# A minibinder on the loops of a tail fiber protein

A loop proline, its ring surrounded by binder side chains, was the most distinctive residue of this site on a tail fiber protein from Enterobacterales. Every structure here was computed, and each change in binding reflects how a prediction model rated the interface, with nothing measured.

Target sequence: MPFARYFCIFINVGLGEGSALPVGVPVPWPSATPPAGWLKCNGAPFTTSQYPKLATVYPSGVLPDLRGEFLRGWDDGRGVDVGRAILSSQGDAIRNITGKFGNAQLYPAANTDGAFVGSDNVSQTNGLTQSSPGTGNGSVNFRFDASAVVPVASENRPRNVAFNYIVRAA

Starting binder, 64 residues in four helices: SKYKDFYNEYNKLRKKLGKISPKDFKKERDELFKKYGVSEEFFEKLQQQDPETWEEMFKELEKQ

Computed backbone of the complex, before any changes:
């Protein structure tokens, strides 16, 4: 009876028809066209009467739009992403960058490094005296520009490779 | 055309995903389909027969 016992195990875990994945699990697919029986996770509604198992997993009758998304573990009360609803979307963000400078003397000429970009725009006005013939120390404009030191884009993102997220529908 | 109005309303509905119950979402989806006379099979047919219109209908890249 060892063959019949192994056959019953496959039936009981839902591995009939050779599928090892539950219906509706998003998986990465390396091309634009899903295999027969699979649907893109592109936010489209699906026919719930045609895909009753999928409708059990997604009672909304739509698949999530996973294009351009990174999947994140659902918080589920852990407190890292407080109150996060499953399947909700979240925009990108960074930690705040703060800093101060003050009590600055702009004599001699400005030195900048990193993301601070500046020029020696020397002019003296009100309350300053020239310390040497021919030039004065004055004001200089500084800019903060992260693109001077890091790659920038319209959103924050890790380095990545894009896959088409698909689900088995039936 | 009426499909532009449909997909604009559908995109508003999509923003509720994860914010309302899945059953309420499906109810609103089905009401929207009835409003515009769209069958559940409409999207499958559109993807197969006119993939360029399909992509324009659900394209949101400009609204990031």
């Amino acid at each position: 009876m060892p063959f019949a016992r192994y056959f019953c195990i496959f039936i009981n875990v839902g591995l009939g028809e050779g599928s090892a994945l539950p219906v509706g699990v998003p998986v990465p697919w390396p091309s634009a066209t899903p295999p027969a029986g699979w649907l893109k996770c592109n936010g489209a509604p699906f026919t719930t009467s045609q895909y009753p198992k999928l409708a059990t997993v997604y009672p909304s009758g739509v698949l999530p739009d996973l294009r351009g998304e990174f999947l994140r573990g659902w918080d589920d009360g852990r407190g890292v992403d407080v109150g996060r609803a499953i399947l909700s979307s979240q925009g990108d963000a960074i930690r705040n960058i703060t800093g101060k400078f003050g009590n600055a003397q702009l004599y001699p000429a400005a030195n900048t490094d990193g993301a601070f970009v500046g020029s020696d725009n020397v002019s003296q006005t009100n309350g300053l005296t020239q310390s040497s013939p021919g030039t004065g120390n004055g004001s200089v404009n500084f800019r903060f520009d992260a693109s001077a030191v890091v790659p920038v884009a319209s959103e924050n993102r890790p380095r990545n490779v894009a896959f088409n997220y698909i689900v088995r529908a039936a | 055309s009426k499909y532009k109005d449909f997909y604009n309303e559908y995109n508003k509905l999509r923003k509720k995903l994860g914010k309302i119950s899945p059953k309420d979402f499906k109810k609103e989806r089905d009401e929207l389909f009835k409003k515009y006379g769209v069958s559940e099979e409409f999207f499958e047919k559109l993807q197969q027969q006119d993939p360029e219109t399909w992509e324009e209908m659900f394209k949101e890249l400009e609204k990031q």

That proline, target Pro45, initially lay against binder Tyr10, Arg29, Phe33 and Phe43. Binder helix 2 also covered the target loop from Pro59 to Val62, while helix 3 met target Thr47 and Thr48. Each mutant was made from the template, meaning the best design so far, and compared with it. All mutations were in the binder.

## The rim near target Ala44 and Thr47

The first mutant, with asparagine in place of Gln47 and glutamate in place of Pro51, underperformed badly in silico. Gln47 had only grazed target Asn42 and Ala44, and Pro51 had no consistent partner. The mutant could not be placed reliably, and such sparse starting contacts did not explain why.

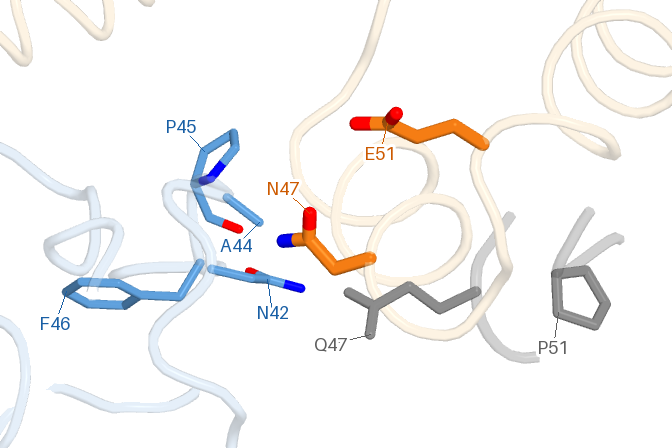
Asparagine in place of Gln47 and glutamate in place of Pro51, overlaid on the template's pose near target Asn42, Ala44 and Pro45, with old side chains gray, new ones orange and target residues blue. Each close-up shows one of several predicted models, with close polar atoms joined by dashes; the description keeps to bonds found in a majority of the models.

Aspartate in place of Pro22, leucine in place of Phe33, serine in place of Glu41 and asparagine in place of Glu44 were together predicted to be highly damaging. No dependable pose emerged. The original residues had respectively touched target Pro59 and Ser60, covered Pro45, rested on Thr47 and hydrogen-bonded to Tyr51. The last three replacements were smaller and may have fallen short of their partners.

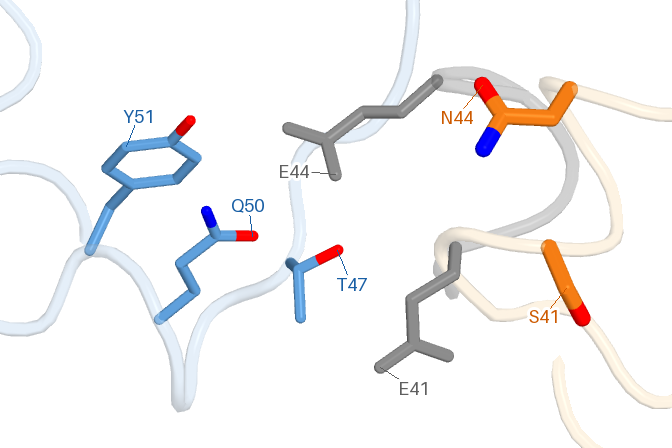
Asparagine in place of Glu44 and serine in place of Glu41, overlaid on the template's pose by target Thr47 and Tyr51.

## Helix 2 and the target's Pro59–Val62 loop

A mutant carrying asparagine in place of Leu17, tryptophan in place of Pro22, tyrosine in place of Arg29 and arginine in place of Glu44 underperformed severely in silico, its position uncertain. Binder Arg29 had hydrogen-bonded to the backbone of target Phe46 and Gly61, a bridge that tyrosine's single hydroxyl would struggle to reproduce. Leu17's nonpolar contact with target Val62 was also at stake, so no one cause could be assigned.

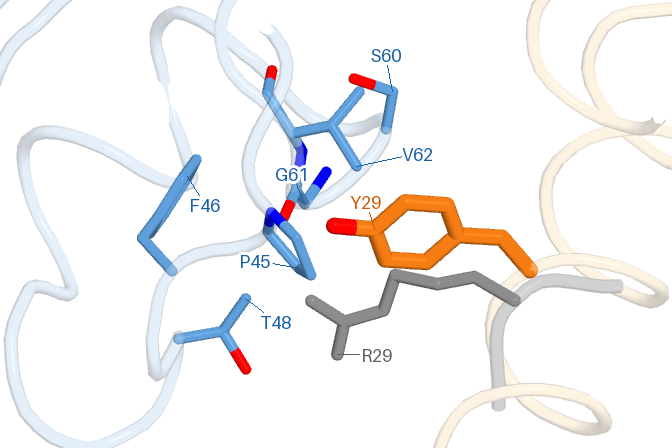
Tyrosine in place of Arg29, overlaid on the template's pose among target Pro45, Phe46 and Gly61.

Isoleucine in place of Tyr10, threonine in place of Pro22, phenylalanine in place of Lys26 and glutamine in place of Phe43 were predicted to do heavy damage. The mutations removed two aromatic rings from target Pro45, along with the tyrosine that hydrogen-bonded to the backbone of target Gly43. Aromatic faces pack well against proline, so this may explain the lack of a credible pose, although Lys26's contacts with target Thr48 and Ser60 could also have mattered.

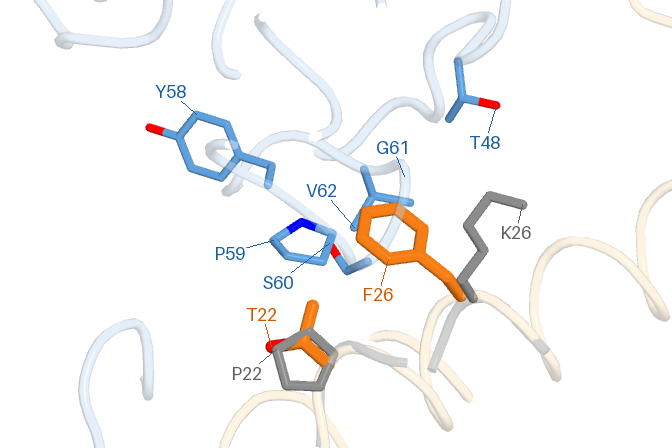
Phenylalanine in place of Lys26 and threonine in place of Pro22, overlaid on the template's pose beside target Thr48, Pro59 and Ser60.

With histidine in place of Pro22, methionine in place of Phe33, leucine in place of Glu40 and glutamine in place of Glu41, the binder underperformed by a wide margin in silico. Its placement was unresolved. Glu40 had hydrogen-bonded to both the side chain and backbone of target Thr48, which leucine's hydrocarbon side chain could not do. Pro22 and Phe33 were lost again too, leaving the blame shared.

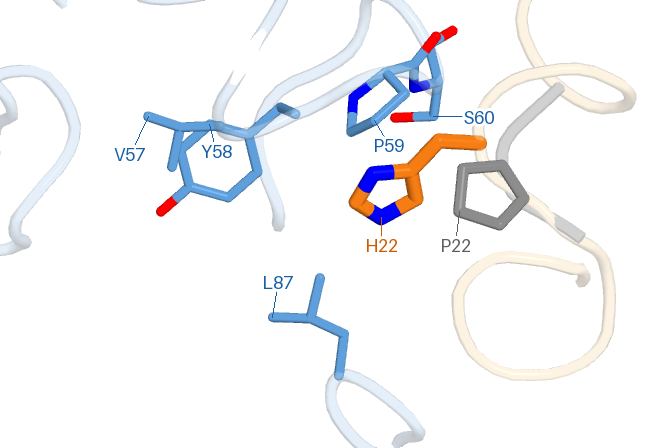
Histidine in place of Pro22, overlaid on the template's pose near target Pro59 and Ser60.

## Around target Pro45 and Arg67

Arginine in place of Asn11, methionine in place of both Phe43 and Leu46, and glutamate in place of Pro51 were predicted to be advantageous, and all were carried into a new template. Binder Met43 kept the contact with target Pro45 and added Phe46, while Met46 reached Pro45 where leucine had made no lasting contact. Flexible, nonpolar methionines plausibly molded around the ring.

Binder Glu51 formed a salt bridge with target Arg67, whereas Arg11, like the asparagine before it, found no partner. Elsewhere, binder Asp50 paired with target Lys40 and binder Arg14 bonded to the target's Asn42 backbone, though binder Glu40 lost its bonds to target Thr48. No mutation could be credited alone, but Glu51, also present in the first mutant, was evidently acceptable in this setting.

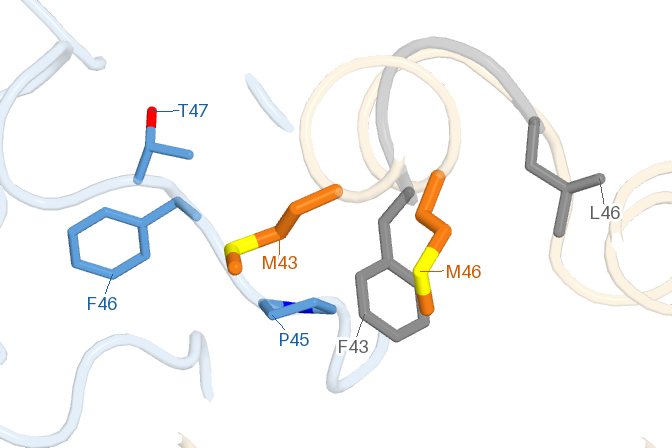
Methionine in place of Phe43 and Leu46, beside target Pro45, Phe46 and Thr47.

Leucine in place of Gln48 with isoleucine in place of Gln49 underperformed the new template in silico. Neither glutamine had held a steady contact. Leu48 only brushed target Lys40, Ile49 bonded to target Asn42 through its backbone, and binder Gln47 settled on target Ala44. These gains did not explain the decline; perhaps the nonpolar side chains remained too exposed.

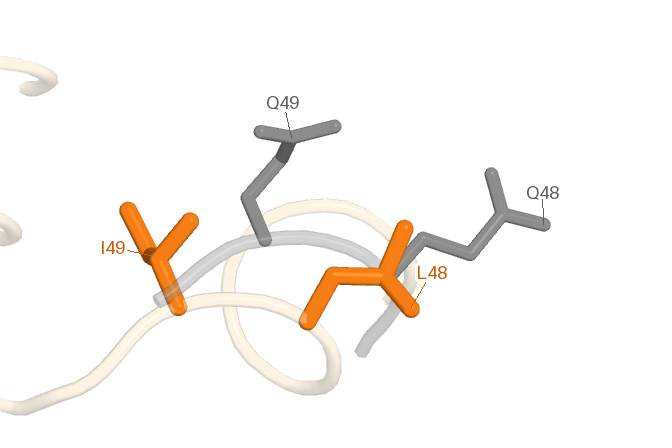
Isoleucine in place of Gln49 and leucine in place of Gln48, with no target residue close enough to be drawn.

## The binder's first loop and the target's Asn42 turn

Tryptophan in place of Leu17, isoleucine in place of both Gly18 and Met46, and leucine in place of Lys26 were predicted to be severely damaging. Leu17 had lain on target Pro64, with Gly18 skimming target Ala85 to Ser88. Extra bulk may have crowded this loop, and branched isoleucine may have suited target Pro45 less than Met46 did, but no trustworthy pose was available to check.

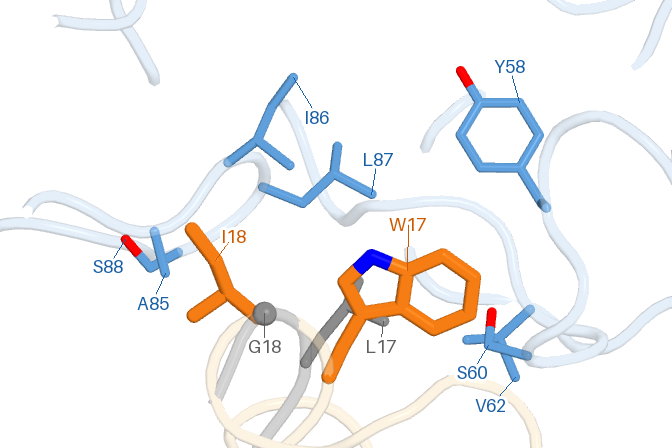
Tryptophan in place of Leu17 and isoleucine in place of Gly18, overlaid on the template's pose near target Val62 and Ala85 to Ser88.

The mutant with isoleucine in place of Arg14, alanine in place of Phe33, phenylalanine in place of Met43 and methionine in place of Gln47 greatly underperformed in silico. In a shifted pose, Ile14 still touched target Gly43 but lacked arginine's hydrogen bonds to the Asn42 and Gly43 backbone. Ala33 no longer reached target Pro45, Phe43 kept Pro45 but lost Phe46, and binder Arg29 lost its bond to Phe46. Met47 gained contacts with target Asn42 and Ala44, apparently too little to compensate.

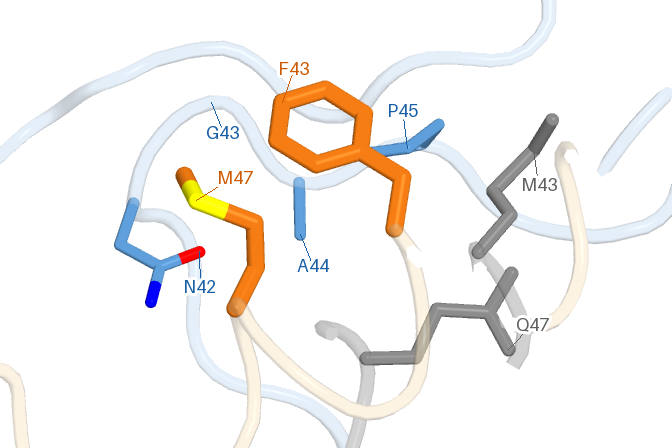
Methionine in place of Gln47 and phenylalanine in place of Met43 by target Asn42 to Pro45, with the old binder laid onto the new pose.

Asparagine in place of Gln47 and isoleucine in place of Gln49 were predicted to be tolerated, with essentially no change, so the template stayed. Where glutamine had grazed target Pro45 and Phe46, Asn47 hydrogen-bonded to target Lys40 and Asn42 and lay against Leu39 and Ala44. Ile49 made no stable contact. The gains may have been offset as binder Asp50 lost target Lys40 and binder Trp54 left target Ala44.

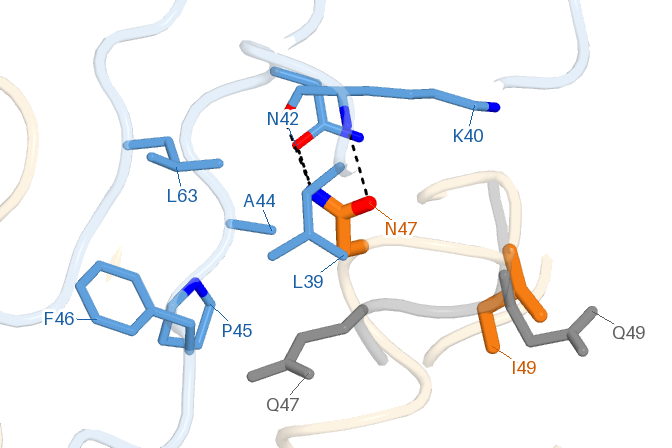
Asparagine in place of Gln47 and isoleucine in place of Gln49, with target Leu39, Lys40, Asn42 and Ala44.

## Target Pro59, Ser60 and the Gly43–Pro45 surface

Asparagine in place of Pro22 plus tyrosine in place of Met46 underperformed sharply in silico and yielded no convincing complex. Binder Pro22 had rested on target Pro59, and Met46 on target Pro45. Losing the rigid proline may have loosened helix 2, or tyrosine may have been too bulky for the methionine's space.

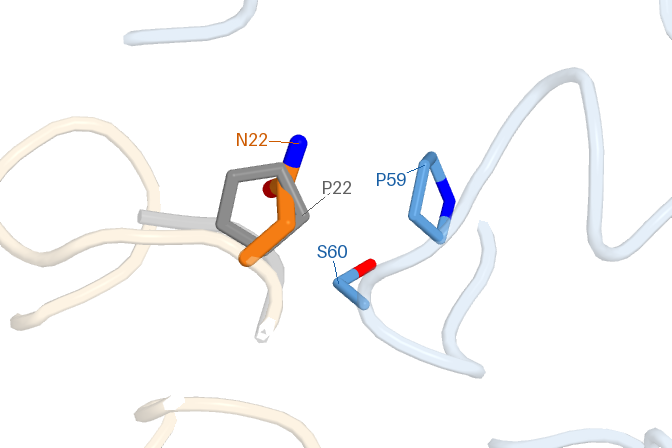
Asparagine in place of Pro22, next to target Pro59 and Ser60.

Glutamine in place of Lys26 and phenylalanine in place of Gln47 far outperformed the template in silico, and both were carried forward. Unlike the glancing glutamine, binder Phe47 lay across target Gly43, Ala44 and Pro45, with its backbone hydrogen-bonded to Asn42. Such small residues leave a shallow surface that a flat ring can cover. Gln26 kept target Ser60 but gave up Thr48.

The pose shifted as well. Binder Arg14 traded the target's Asn42 backbone for that of Leu63 and escaped the like charge of Arg67. Binder Glu40 regained a bond to target Thr48, and binder Glu44 met target Phe46, while binder Leu17 left target Pro64. The ring seemed the likelier driver, though neither mutation was tested alone.

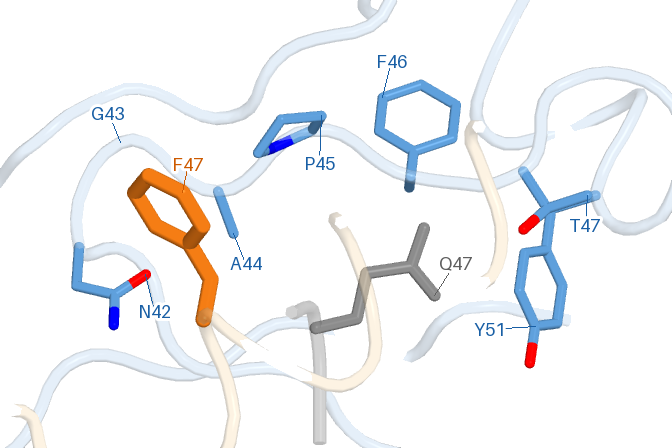
Phenylalanine in place of Gln47, with target Asn42, Gly43, Ala44 and Pro45.

Lysine in place of Asn8 with asparagine in place of Phe47 was predicted to be very damaging, leaving no reliable pose. Asn8 had no regular target contact, so suspicion fell on the loss of the ring over target Gly43 to Pro45.

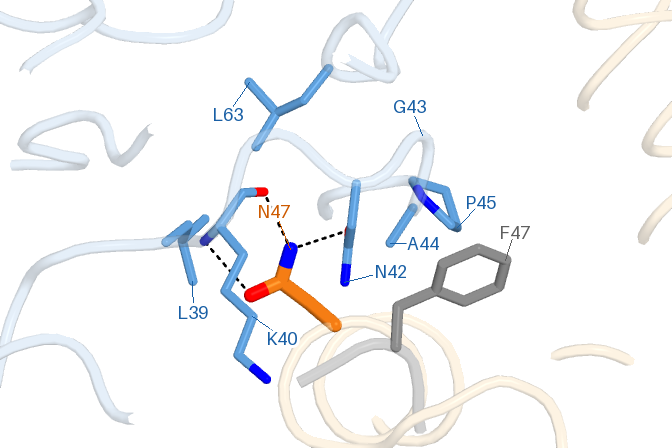
Asparagine in place of Phe47, near target Asn42, Gly43, Ala44 and Pro45.

Paired instead with aspartate in place of Leu61, asparagine in place of Phe47 again underperformed drastically in silico, without a settled pose. Leu61 also lay outside the interface, though a charge there could have disturbed the fold. The repeat supported a role for Phe47. Asparagine had been tolerated earlier, but then it replaced only a loosely engaged glutamine in a different template.

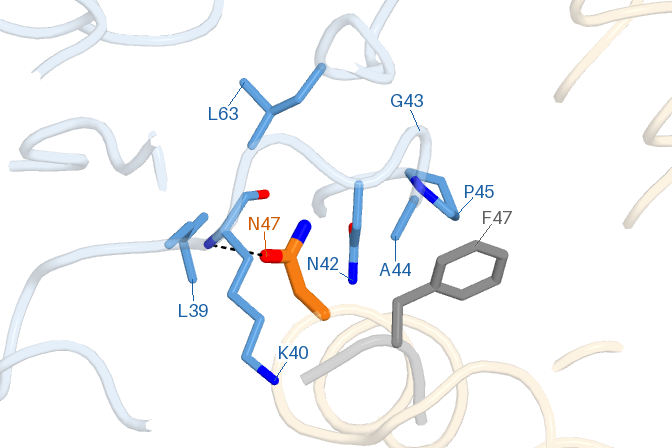
Asparagine in place of Phe47, amid target Lys40, Asn42 and Pro45.

## The target backbone at Phe46, Gly61 and Leu63

Tyrosine in place of Arg29 and glutamine in place of Glu41 were predicted to cause major damage, and the binder's position became uncertain. Glutamine should have been able to mimic Glu41's packing on target Thr47. The likelier loss was Arg29's bridge between the target's Phe46 and Gly61 backbone, although each mutation had also appeared in a separate poor mutant.

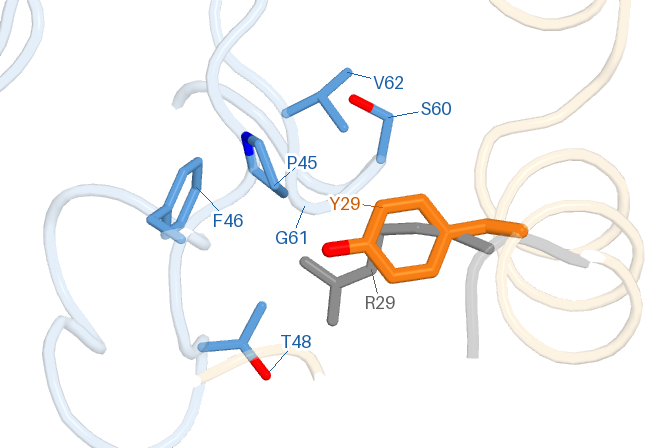
Tyrosine in place of Arg29, beside target Phe46, Gly61 and Val62.

Lysine in place of Arg14, glutamine in place of Phe33, lysine in place of Glu40 and isoleucine in place of Gln48 underperformed steeply in silico, with no credible placement. Lysine kept Arg14's charge but lacked the broad guanidinium group suited to bonding the target backbone at both Gly43 and Leu63. The other mutations threatened Phe33's cover of target Pro45, Glu40's bond to target Thr48 and Gln48's bond to the target's Lys40 backbone.

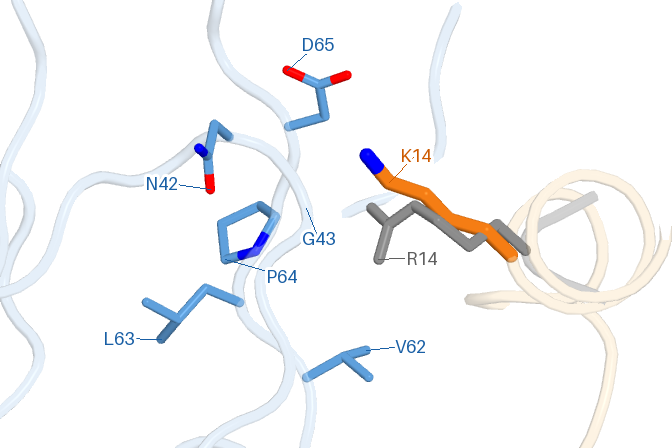
Lysine in place of Arg14, overlaid on the template's pose near target Gly43, Leu63 and Asp65.

## What the site asked of a binder

The best design was the template carrying Arg11, Gln26, Met43, Met46, Phe47 and Glu51. It far outperformed the starting binder in silico, with a confidently predicted interface.

Final sequence: SKYKDFYNEYRKLRKKLGKISPKDFQKERDELFKKYGVSEEFMEKMFQQDEETWEEMFKELEKQ

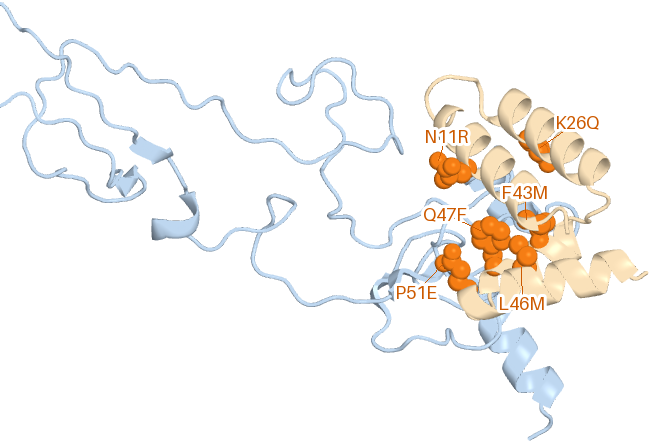
The final complex, target pale blue and binder pale orange, with side chains that differ from the start as orange spheres.

The predictions favored a nonpolar cover over target Pro45, supplied by binder Tyr10, Phe33, Met43 and Phe47, with an aromatic ring at position 47 the best-supported addition. They favored arginines at binder positions 14 and 29 to bond the target backbone, and Leu17, Pro22 and Phe25 along the target's Pro59–Val62 loop. At the rim they favored polar partners: binder Glu40 for target Thr48, Glu44 for Thr47, Gln48 for Lys40 and Glu51 for Arg67.

The modelled results argued against replacing Pro22 or either interface arginine, shrinking Phe33 or Phe47, and making positions 48 and 49 both nonpolar. Because mutations always came in groups, these remained inferences about individual positions, and actual binding was unknown.